User: The target is a carrier domain-containing protein from Actinomycetes.

Target sequence: MDMVSVLKKALSEASEIPVESLQDDAALEQQGISSFQLVTAYVWLENELDISFQGDQMPYSTTVTIAELAKVVEEIRVGA

Starting binder sequence: SRETRIKKRVAELAIELMEVRKRDIRASPGMDNSKKIALLAEYDRQIAKLRVEVKALMKEMGIPPN

Folding the sequences together gives this model.
């Protein structure tokens, strides 16, 4: 499973930014993604991956890139 | 319903987001204390609104609130 692709799909659903417009190596906030849209994307991921994120383990900063966030989400998914 | 469960979960994580923002405001070295108080109060109002929404959604789902 390519977590970058899955994460882009979730962010696209939450932000209405097309998947093809999302950049792996730019900060979420530079792409117009808010912290609330990030929260919404996490819920989308929970349903797609059939997992439950623990809220105190999730990053809420929008200064991270999609590539960095995908690594964090994958680590959380594997540890679940 | 799935829609109700999703709404509750979004609200729960939004509360966590706002608690993180409050922590960051409390820890800010350059922010004036009266501004900290005002921002923390605004986040508390938003959290209270979200907690009411979570309770309403739990009631709709038939789950007793804690």
């Amino acid at each position: 499973m390519d977590m970058v692709s899955v994460l882009k799909k979730a962010l696209s659903e939450a932000s209405e930014i097309p998947v093809e417009s999302l950049q792996d190596d730019a900060a979420l906030e530079q792409q117009g993604i808010s912290s609330f849209q990030l929260v919404t994307a996490y819920v989308w991921l929970e349903n797609e991956l059939d997992i439950s994120f623990q809220g105190d383990q999730m990053p809420y900063s929008t200064t991270v890139t999609i590539a960095e966030l995908a690594k964090v989400v994958e680590e959380i998914r594997v540890g679940a | 319903s799935r829609e109700t469960r999703i709404k509750k979960r979004v609200a729960e994580l939004a509360i966590e987001l706002m608690e993180v923002r409050k922590r960051d405001i409390r820890a800010s070295p350059g922010m004036d204390n009266s501004k900290k108080i005002a921002l923390l109060a605004e986040y508390d109002r938003q959290i209270a609104k979200l907690r009411v929404e979570v309770k309403a959604l739990m009631k709709e789902m038939g789950i007793p609130p804690n």

All structures and binding outcomes here are computed, not measured.

The first trial makes I6->M and R9->Y in the binder's first helix. Both original residues lie against target V43, and R9 also forms a salt bridge with E46 and a hydrogen bond to the F53 backbone. Is the variant a poorer binder than the starting design?

Expert: Yes, it is predicted to be far poorer, so the starting design is the current lead. The variant has no reliable placement on the target. Tyrosine cannot replace arginine's salt bridge, a plausible cost, though the two substitutions are not separated here.

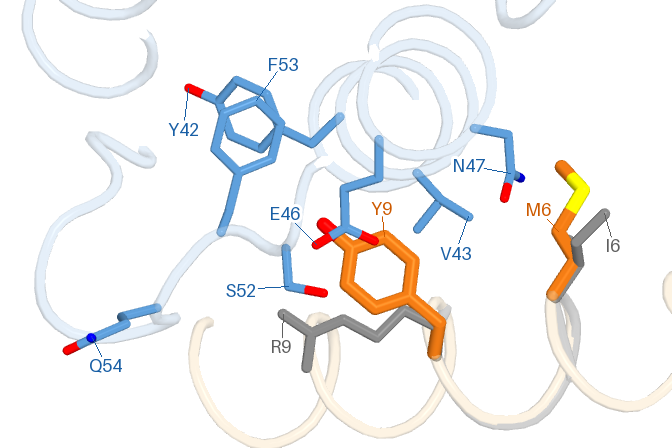
Binder R9->Y and I6->M, overlaid on the earlier pose near target V43, E46 and F53, with old side chains gray, new ones orange and target residues blue. Here and below, any dashes link polar atoms that lie close in one sampled model; only those that persist from model to model count as bonds in the text.

User: Next, R9->Y is paired with L13->A in the same helix. L13 only grazes target V39, Y42, V43, G55 and Y60. Could this strengthen binding?

Expert: No, it is predicted to reduce binding, and the current lead stays. Again the modelled placement is uncertain. Both variants with Y9 fare poorly, which suggests that R9 matters, but shrinking L13 could also contribute.

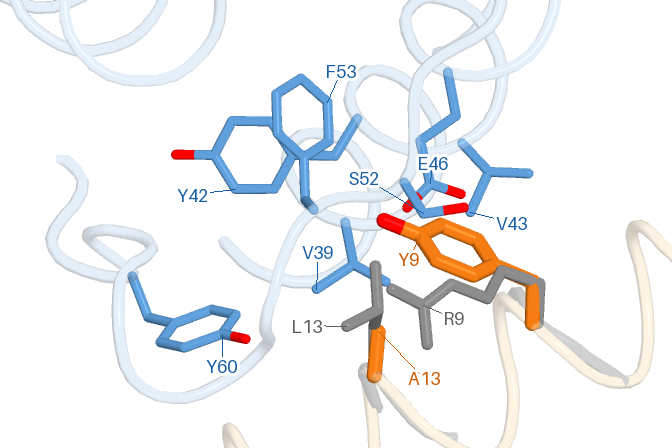
Binder R9->Y and L13->A, overlaid on the earlier pose near target V39, Y42, V43 and E46.

User: Does L13->I alone, at that lightly touching position, represent an improvement?

Expert: No, it is a predicted regression and is dropped. With no dependable pose, contacts cannot explain it. Isoleucine branches close to the backbone, so it may fit this space less well than leucine despite being the same size.

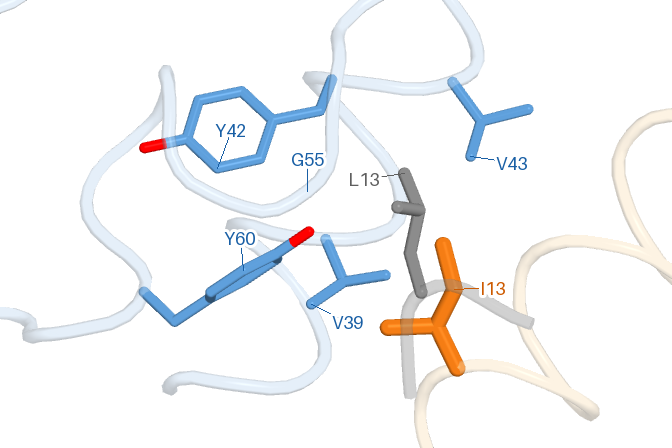
Binder L13->I beside target V39, Y42, V43, G55 and Y60.

User: The neighboring binder residue, A14, rests against target F36. Is binding better after A14->K, or not?

Expert: It is predicted to be worse, so A14 stays. The model finds no convincing arrangement for this complex. A charged side chain may be unwelcome beside the nonpolar F36 and V39.

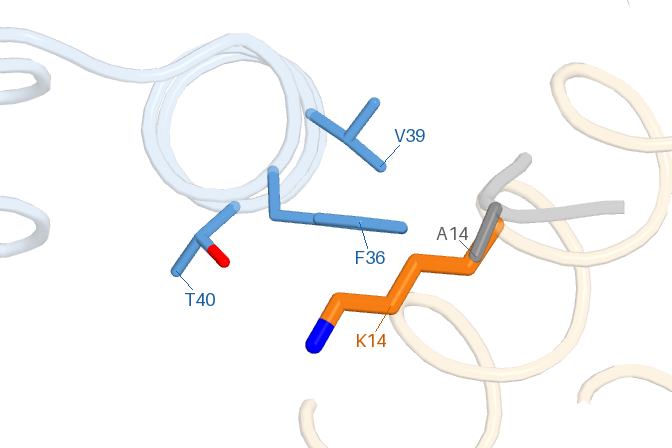
Binder A14->K beside target F36, V39 and T40.

User: Now the binder takes I6->L and E16->R. I6 touches target V43, and E16 touches G55. Will the target be bound less tightly?

Expert: No, about equally tightly in the prediction, and neither substitution is kept. L6 only brushes target V43 and N47, R16 hardly reaches G55, and binder R9 stops packing against E46. These thinner contacts do not explain the level result.

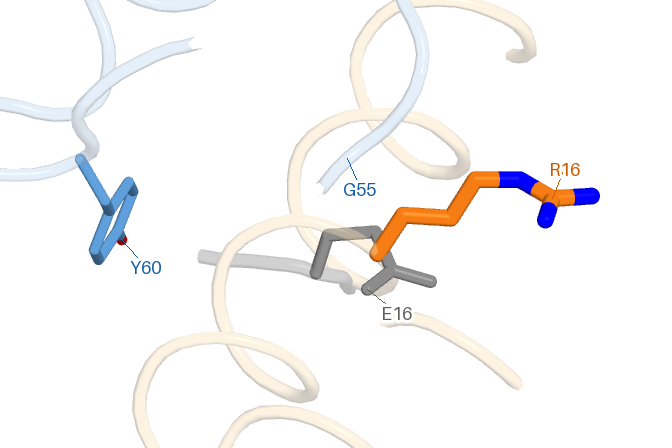
Binder E16->R near target G55 and Y60.

User: The next trial combines I6->W, at the contact with target V43, and L17->A. Binder L17, further along the first helix, lies against target S35, V39 and Y60. Is this a poorer binder than the current lead?

Expert: No, it is predicted to be roughly equivalent, and the current lead is unchanged. W6 spreads over target T40, V43 and W44, while A17 keeps only Y60. A gain at one site may offset a loss at the other.

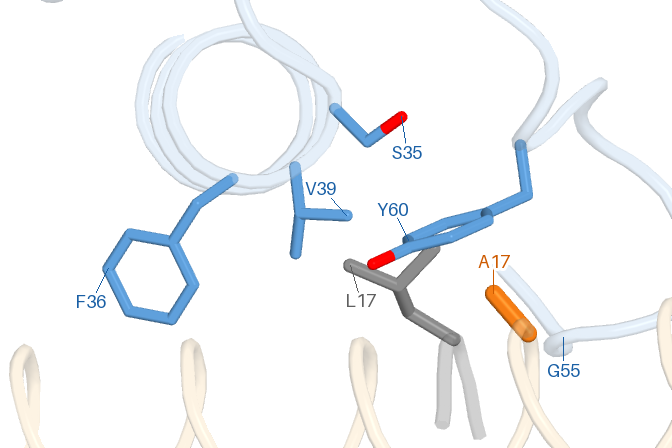
Binder L17->A near target S35, V39 and Y60.

User: Binder V10 sits against target F36 and V43, and A14 against F36. Could V10->S with A14->Y boost binding?

Expert: No, predicted binding stays level, and the pair is set aside. S10 touches target F36 and hydrogen-bonds to T40, but loses V43. Y14 reaches S35, F36, V39 and Y60, hydrogen-bonding to the last. Binder R9 also loses its packing against E46, so gains and losses may balance. Position 14 appears to have room for a large residue, at least alongside S10.

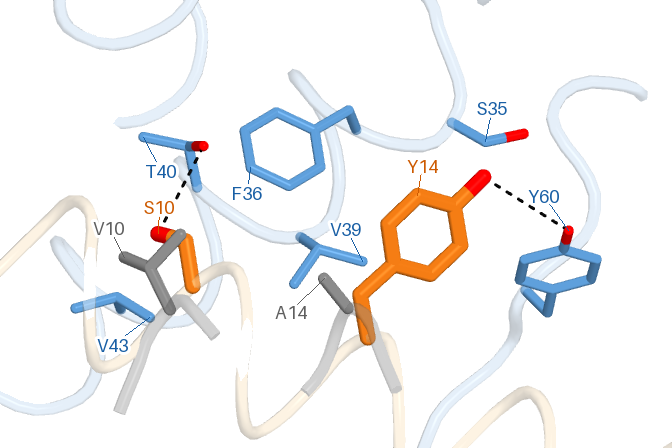
Binder V10->S and A14->Y among target S35, F36, V39, T40, V43 and Y60.

User: Does L17->M, at the contact with target S35, V39 and Y60, improve binding?

Expert: Yes, it is a large predicted improvement, and this variant becomes the current lead. M17 touches the same three residues, so contacts alone do not account for the gain. Methionine's flexible, unbranched side chain may settle among them more comfortably than leucine's.

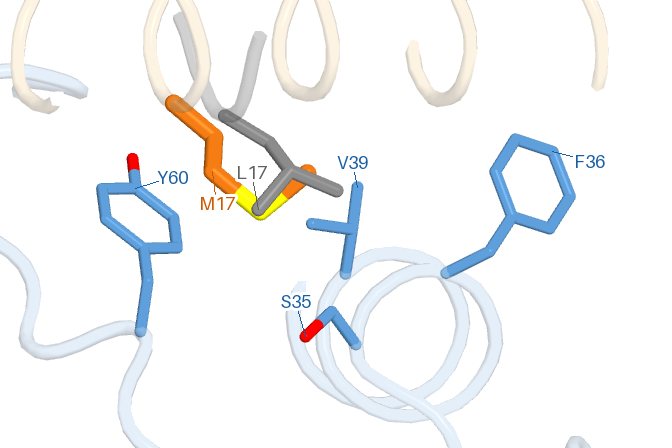
Binder L17->M among target S35, F36, V39 and Y60.

User: One helical turn on, binder R21 now hydrogen-bonds to target S35 and the Y60 backbone. Is binding better after R21->L, or not?

Expert: The prediction is worse, so R21 remains. L21 makes no lasting contact with the target. Leucine probably gives up both hydrogen bonds without supplying any packing in return.

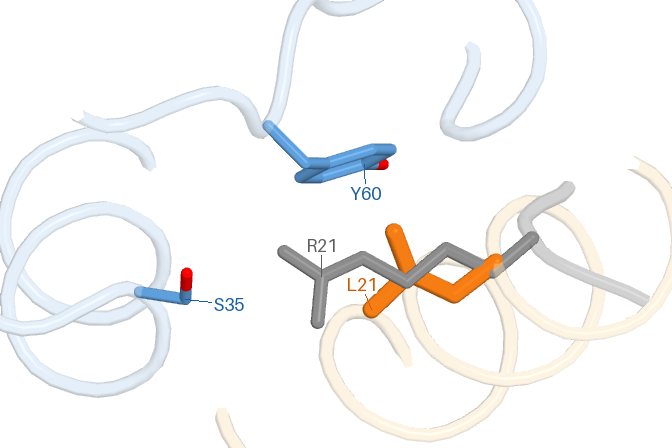
Binder R21->L near target S35 and Y60.

User: Next come M17->V and P64->E. M17 contacts target S35, V39 and Y60, while P64 lies in a binder loop with no regular contact. Will the target be bound less tightly?

Expert: Yes, far less tightly according to the model, and both are discarded. V17 touches target G55 and Y60 but loses S35 and V39, and E64 stays clear of the target. Binder R21 loses its bond to S35, while E16 trades packing on G55 for a hydrogen bond to its backbone. The short, branched valine is the likelier cause, though an effect of replacing proline cannot be excluded.

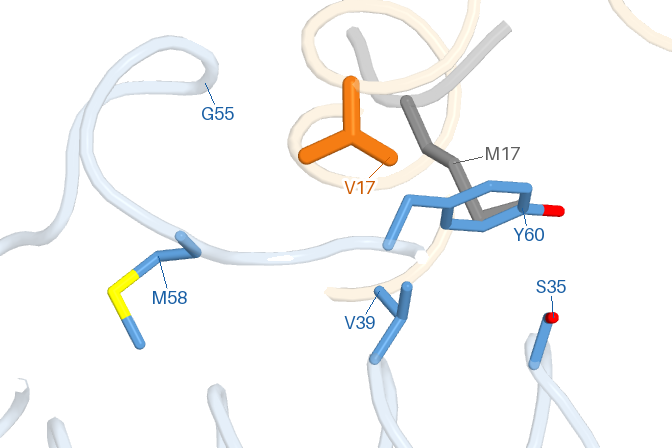
Binder M17->V near target S35, V39, G55 and Y60.

User: K35, in the binder's second helix, has no consistent contact with the target. Is the K35->E variant a poorer binder?

Expert: No, an equivalent one by prediction, and it is not adopted. E35 also stays out of the interface, which probably explains why reversing the charge matters little. Binder E16 gains a hydrogen bond to the target's G55 backbone, with no evident benefit.

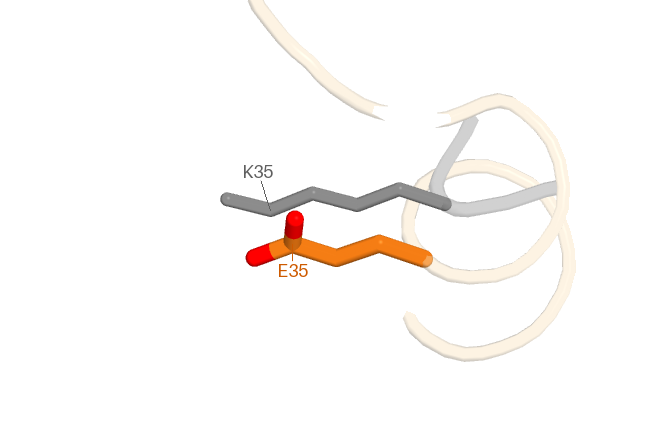
Binder K35->E, with no target residue close enough to draw.

User: Binder R5, early in the first helix, just brushes target N47. Could R5->M strengthen binding?

Expert: No, it is expected to weaken binding, and R5 is retained. M5 makes no stable contact, and the binder shifts on the target. Its M17 leaves target S35 and V39 for Y42, and R21 loses its bond to S35, while A14 gains V39 and E16 bonds to the G55 backbone. R5 may help position the helix, although its faint contact does not show how.

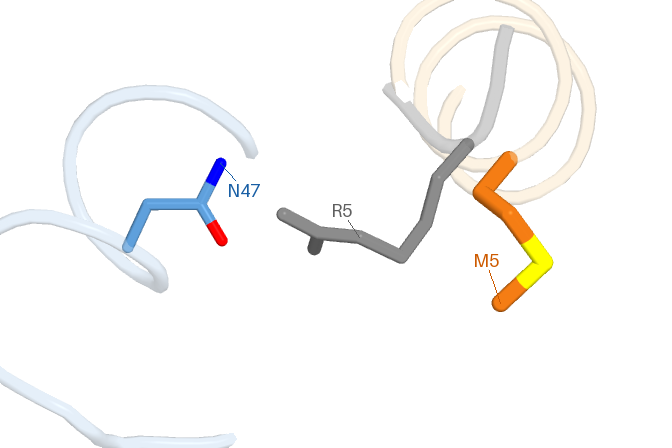
Binder R5->M near target N47.

User: Now the first helix takes M18->L and R21->F. M18 has no persistent target contact, and R21 hydrogen-bonds to target S35 and the Y60 backbone. Does this represent an improvement?

Expert: Yes, a predicted improvement, and both substitutions enter the current lead. F21 gives up the hydrogen bonds but rests against target Y60, while L18 remains off the interface. An aromatic ring may supply the packing that leucine at 21 could not, though the gain cannot be assigned to either substitution alone.

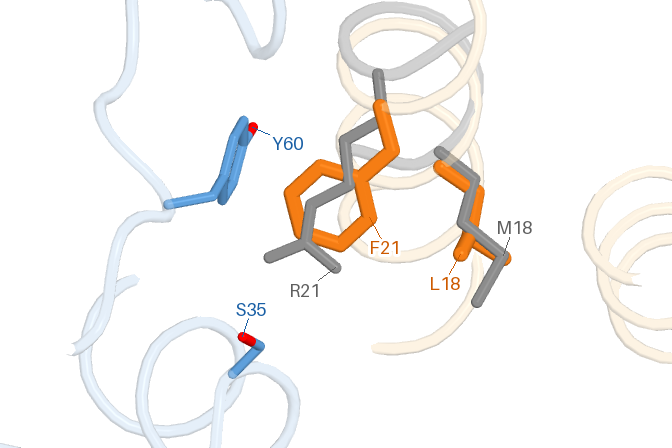
Binder R21->F and M18->L near target S35 and Y60.

User: In the current lead, I6 only skims target V43 and N47. Is binding better after I6->F, or not?

Expert: Better, the prediction says, and F6 is carried forward. Its ring covers target T40, V43 and W44, probably burying nonpolar surface that isoleucine and leucine leave open. Tryptophan reaches the same patch, which fits the idea that L17->A masked a benefit in that earlier trial.

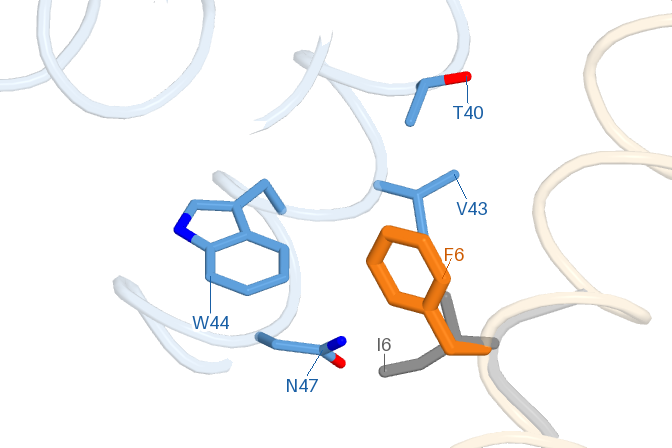
Binder I6->F beside target T40, V43, W44 and N47.

User: Binder E16 now touches target G55 and hydrogen-bonds to its backbone, but sits near the like-charged D56. Will the target be bound less tightly after E16->R alone?

Expert: Yes, less tightly in the model, so E16 stays. R16 still touches target G55, but loses the hydrogen bond and forms no salt bridge with D56. That bond may outweigh the repulsion here. The earlier level result with R16 came alongside I6->L, in a design without the bond to lose.

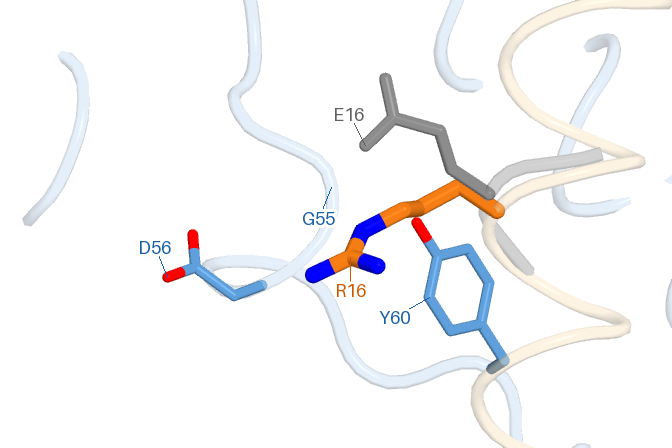
Binder E16->R near target G55, D56 and Y60.

User: K35->E returns on the current lead, where binder K35 is still away from the target. Is this variant a poorer binder?

Expert: No, the two are predicted to be equivalent, and K35 is kept. E35 again makes no contact. This time binder E16 loses its bond to the target's G55 backbone, which cautions against explaining too much by that one bond.

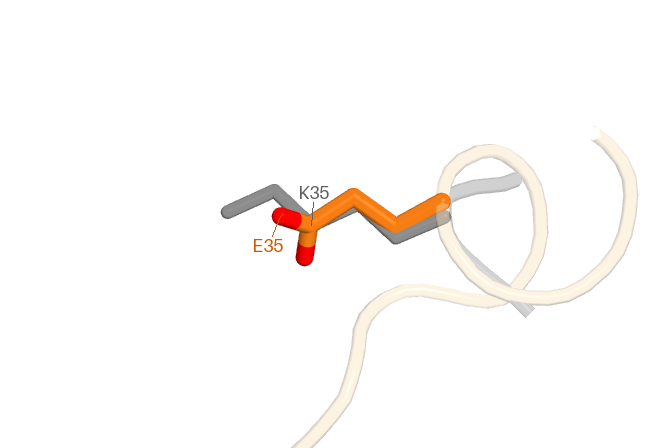
Binder K35->E, with no target residue within drawing range.

User: Could M17->W, where methionine meets target S35, V39 and Y60, boost binding?

Expert: No, it is predicted to reduce binding greatly, and M17 remains. W17 loses target S35 but touches L38, V39, Y42, M58, P59 and Y60. Binder L13 gains M58, while A14 comes away from F36. The bulky, rigid ring may disturb how the helix sits, so broader contact need not mean a better fit.

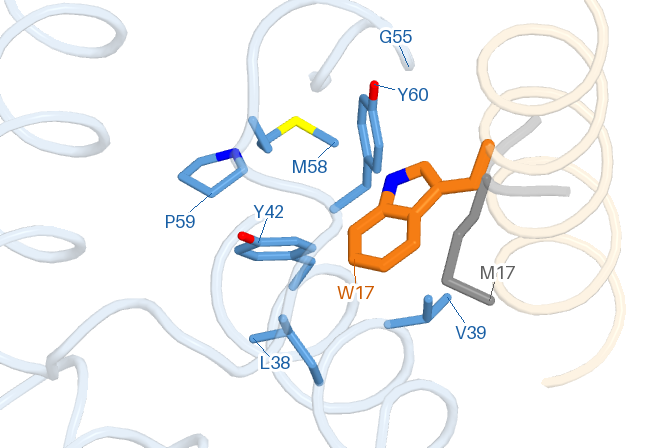
Binder M17->W among target L38, V39, Y42, M58, P59 and Y60.

User: M61, in the binder's second helix, makes no sustained target contact. Does M61->L represent an improvement?

Expert: No, predicted binding is neither better nor worse, and the current lead stands. L61 is also outside the interface, where a conservative swap would be expected to matter little.

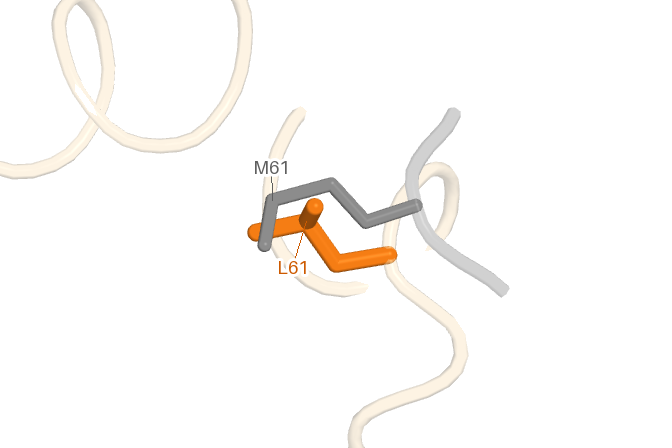
Binder M61->L, with no target residue near enough to show.

User: Which design is best overall, and what does this target want from a binder?

Expert: The best carries I6->F, L17->M, M18->L and R21->F. It has a confidently modelled interface and is predicted to bind far better than the starting design.

Final binder sequence: SRETRFKKRVAELAIEMLEVFKRDIRASPGMDNSKKIALLAEYDRQIAKLRVEVKALMKEMGIPPN

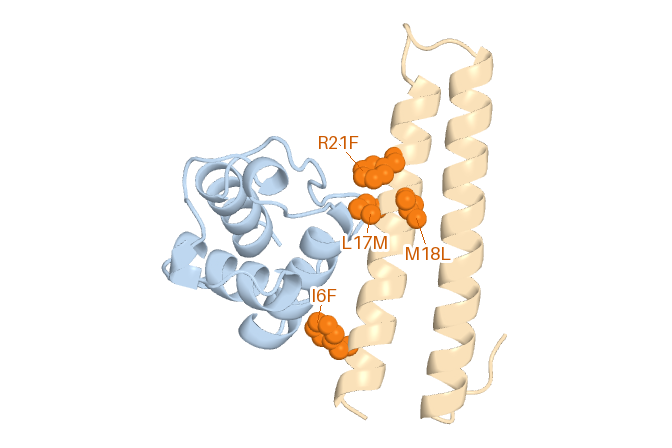
The final complex, with the target pale blue, the binder pale orange and side chains that differ from the start shown as orange spheres.

The predictions favor a largely nonpolar face along the binder's first helix. Position 17 gives the clearest gain, with flexible methionine against target S35, V39 and Y60. Position 6 favors an aromatic ring over target T40, V43 and W44. Binder V10 and A14 cover target F36, L13 meets V39 and Y42, and V20 and F21 lie against Y60, though F21 is tested only together with L18.

Around that face, the predictions favor keeping binder R9 for its salt bridge to target E46 and its bond to the F53 backbone, E16 beside G55, and R5 near N47. They disfavor methionine at 5, isoleucine at 13, lysine at 14, tryptophan at 17 and leucine at 21. Tyrosine at 9 and valine at 17 also look unfavorable, though each appears only in paired substitutions. The swaps at binder positions 35 and 61, away from the interface, bring no predicted gain.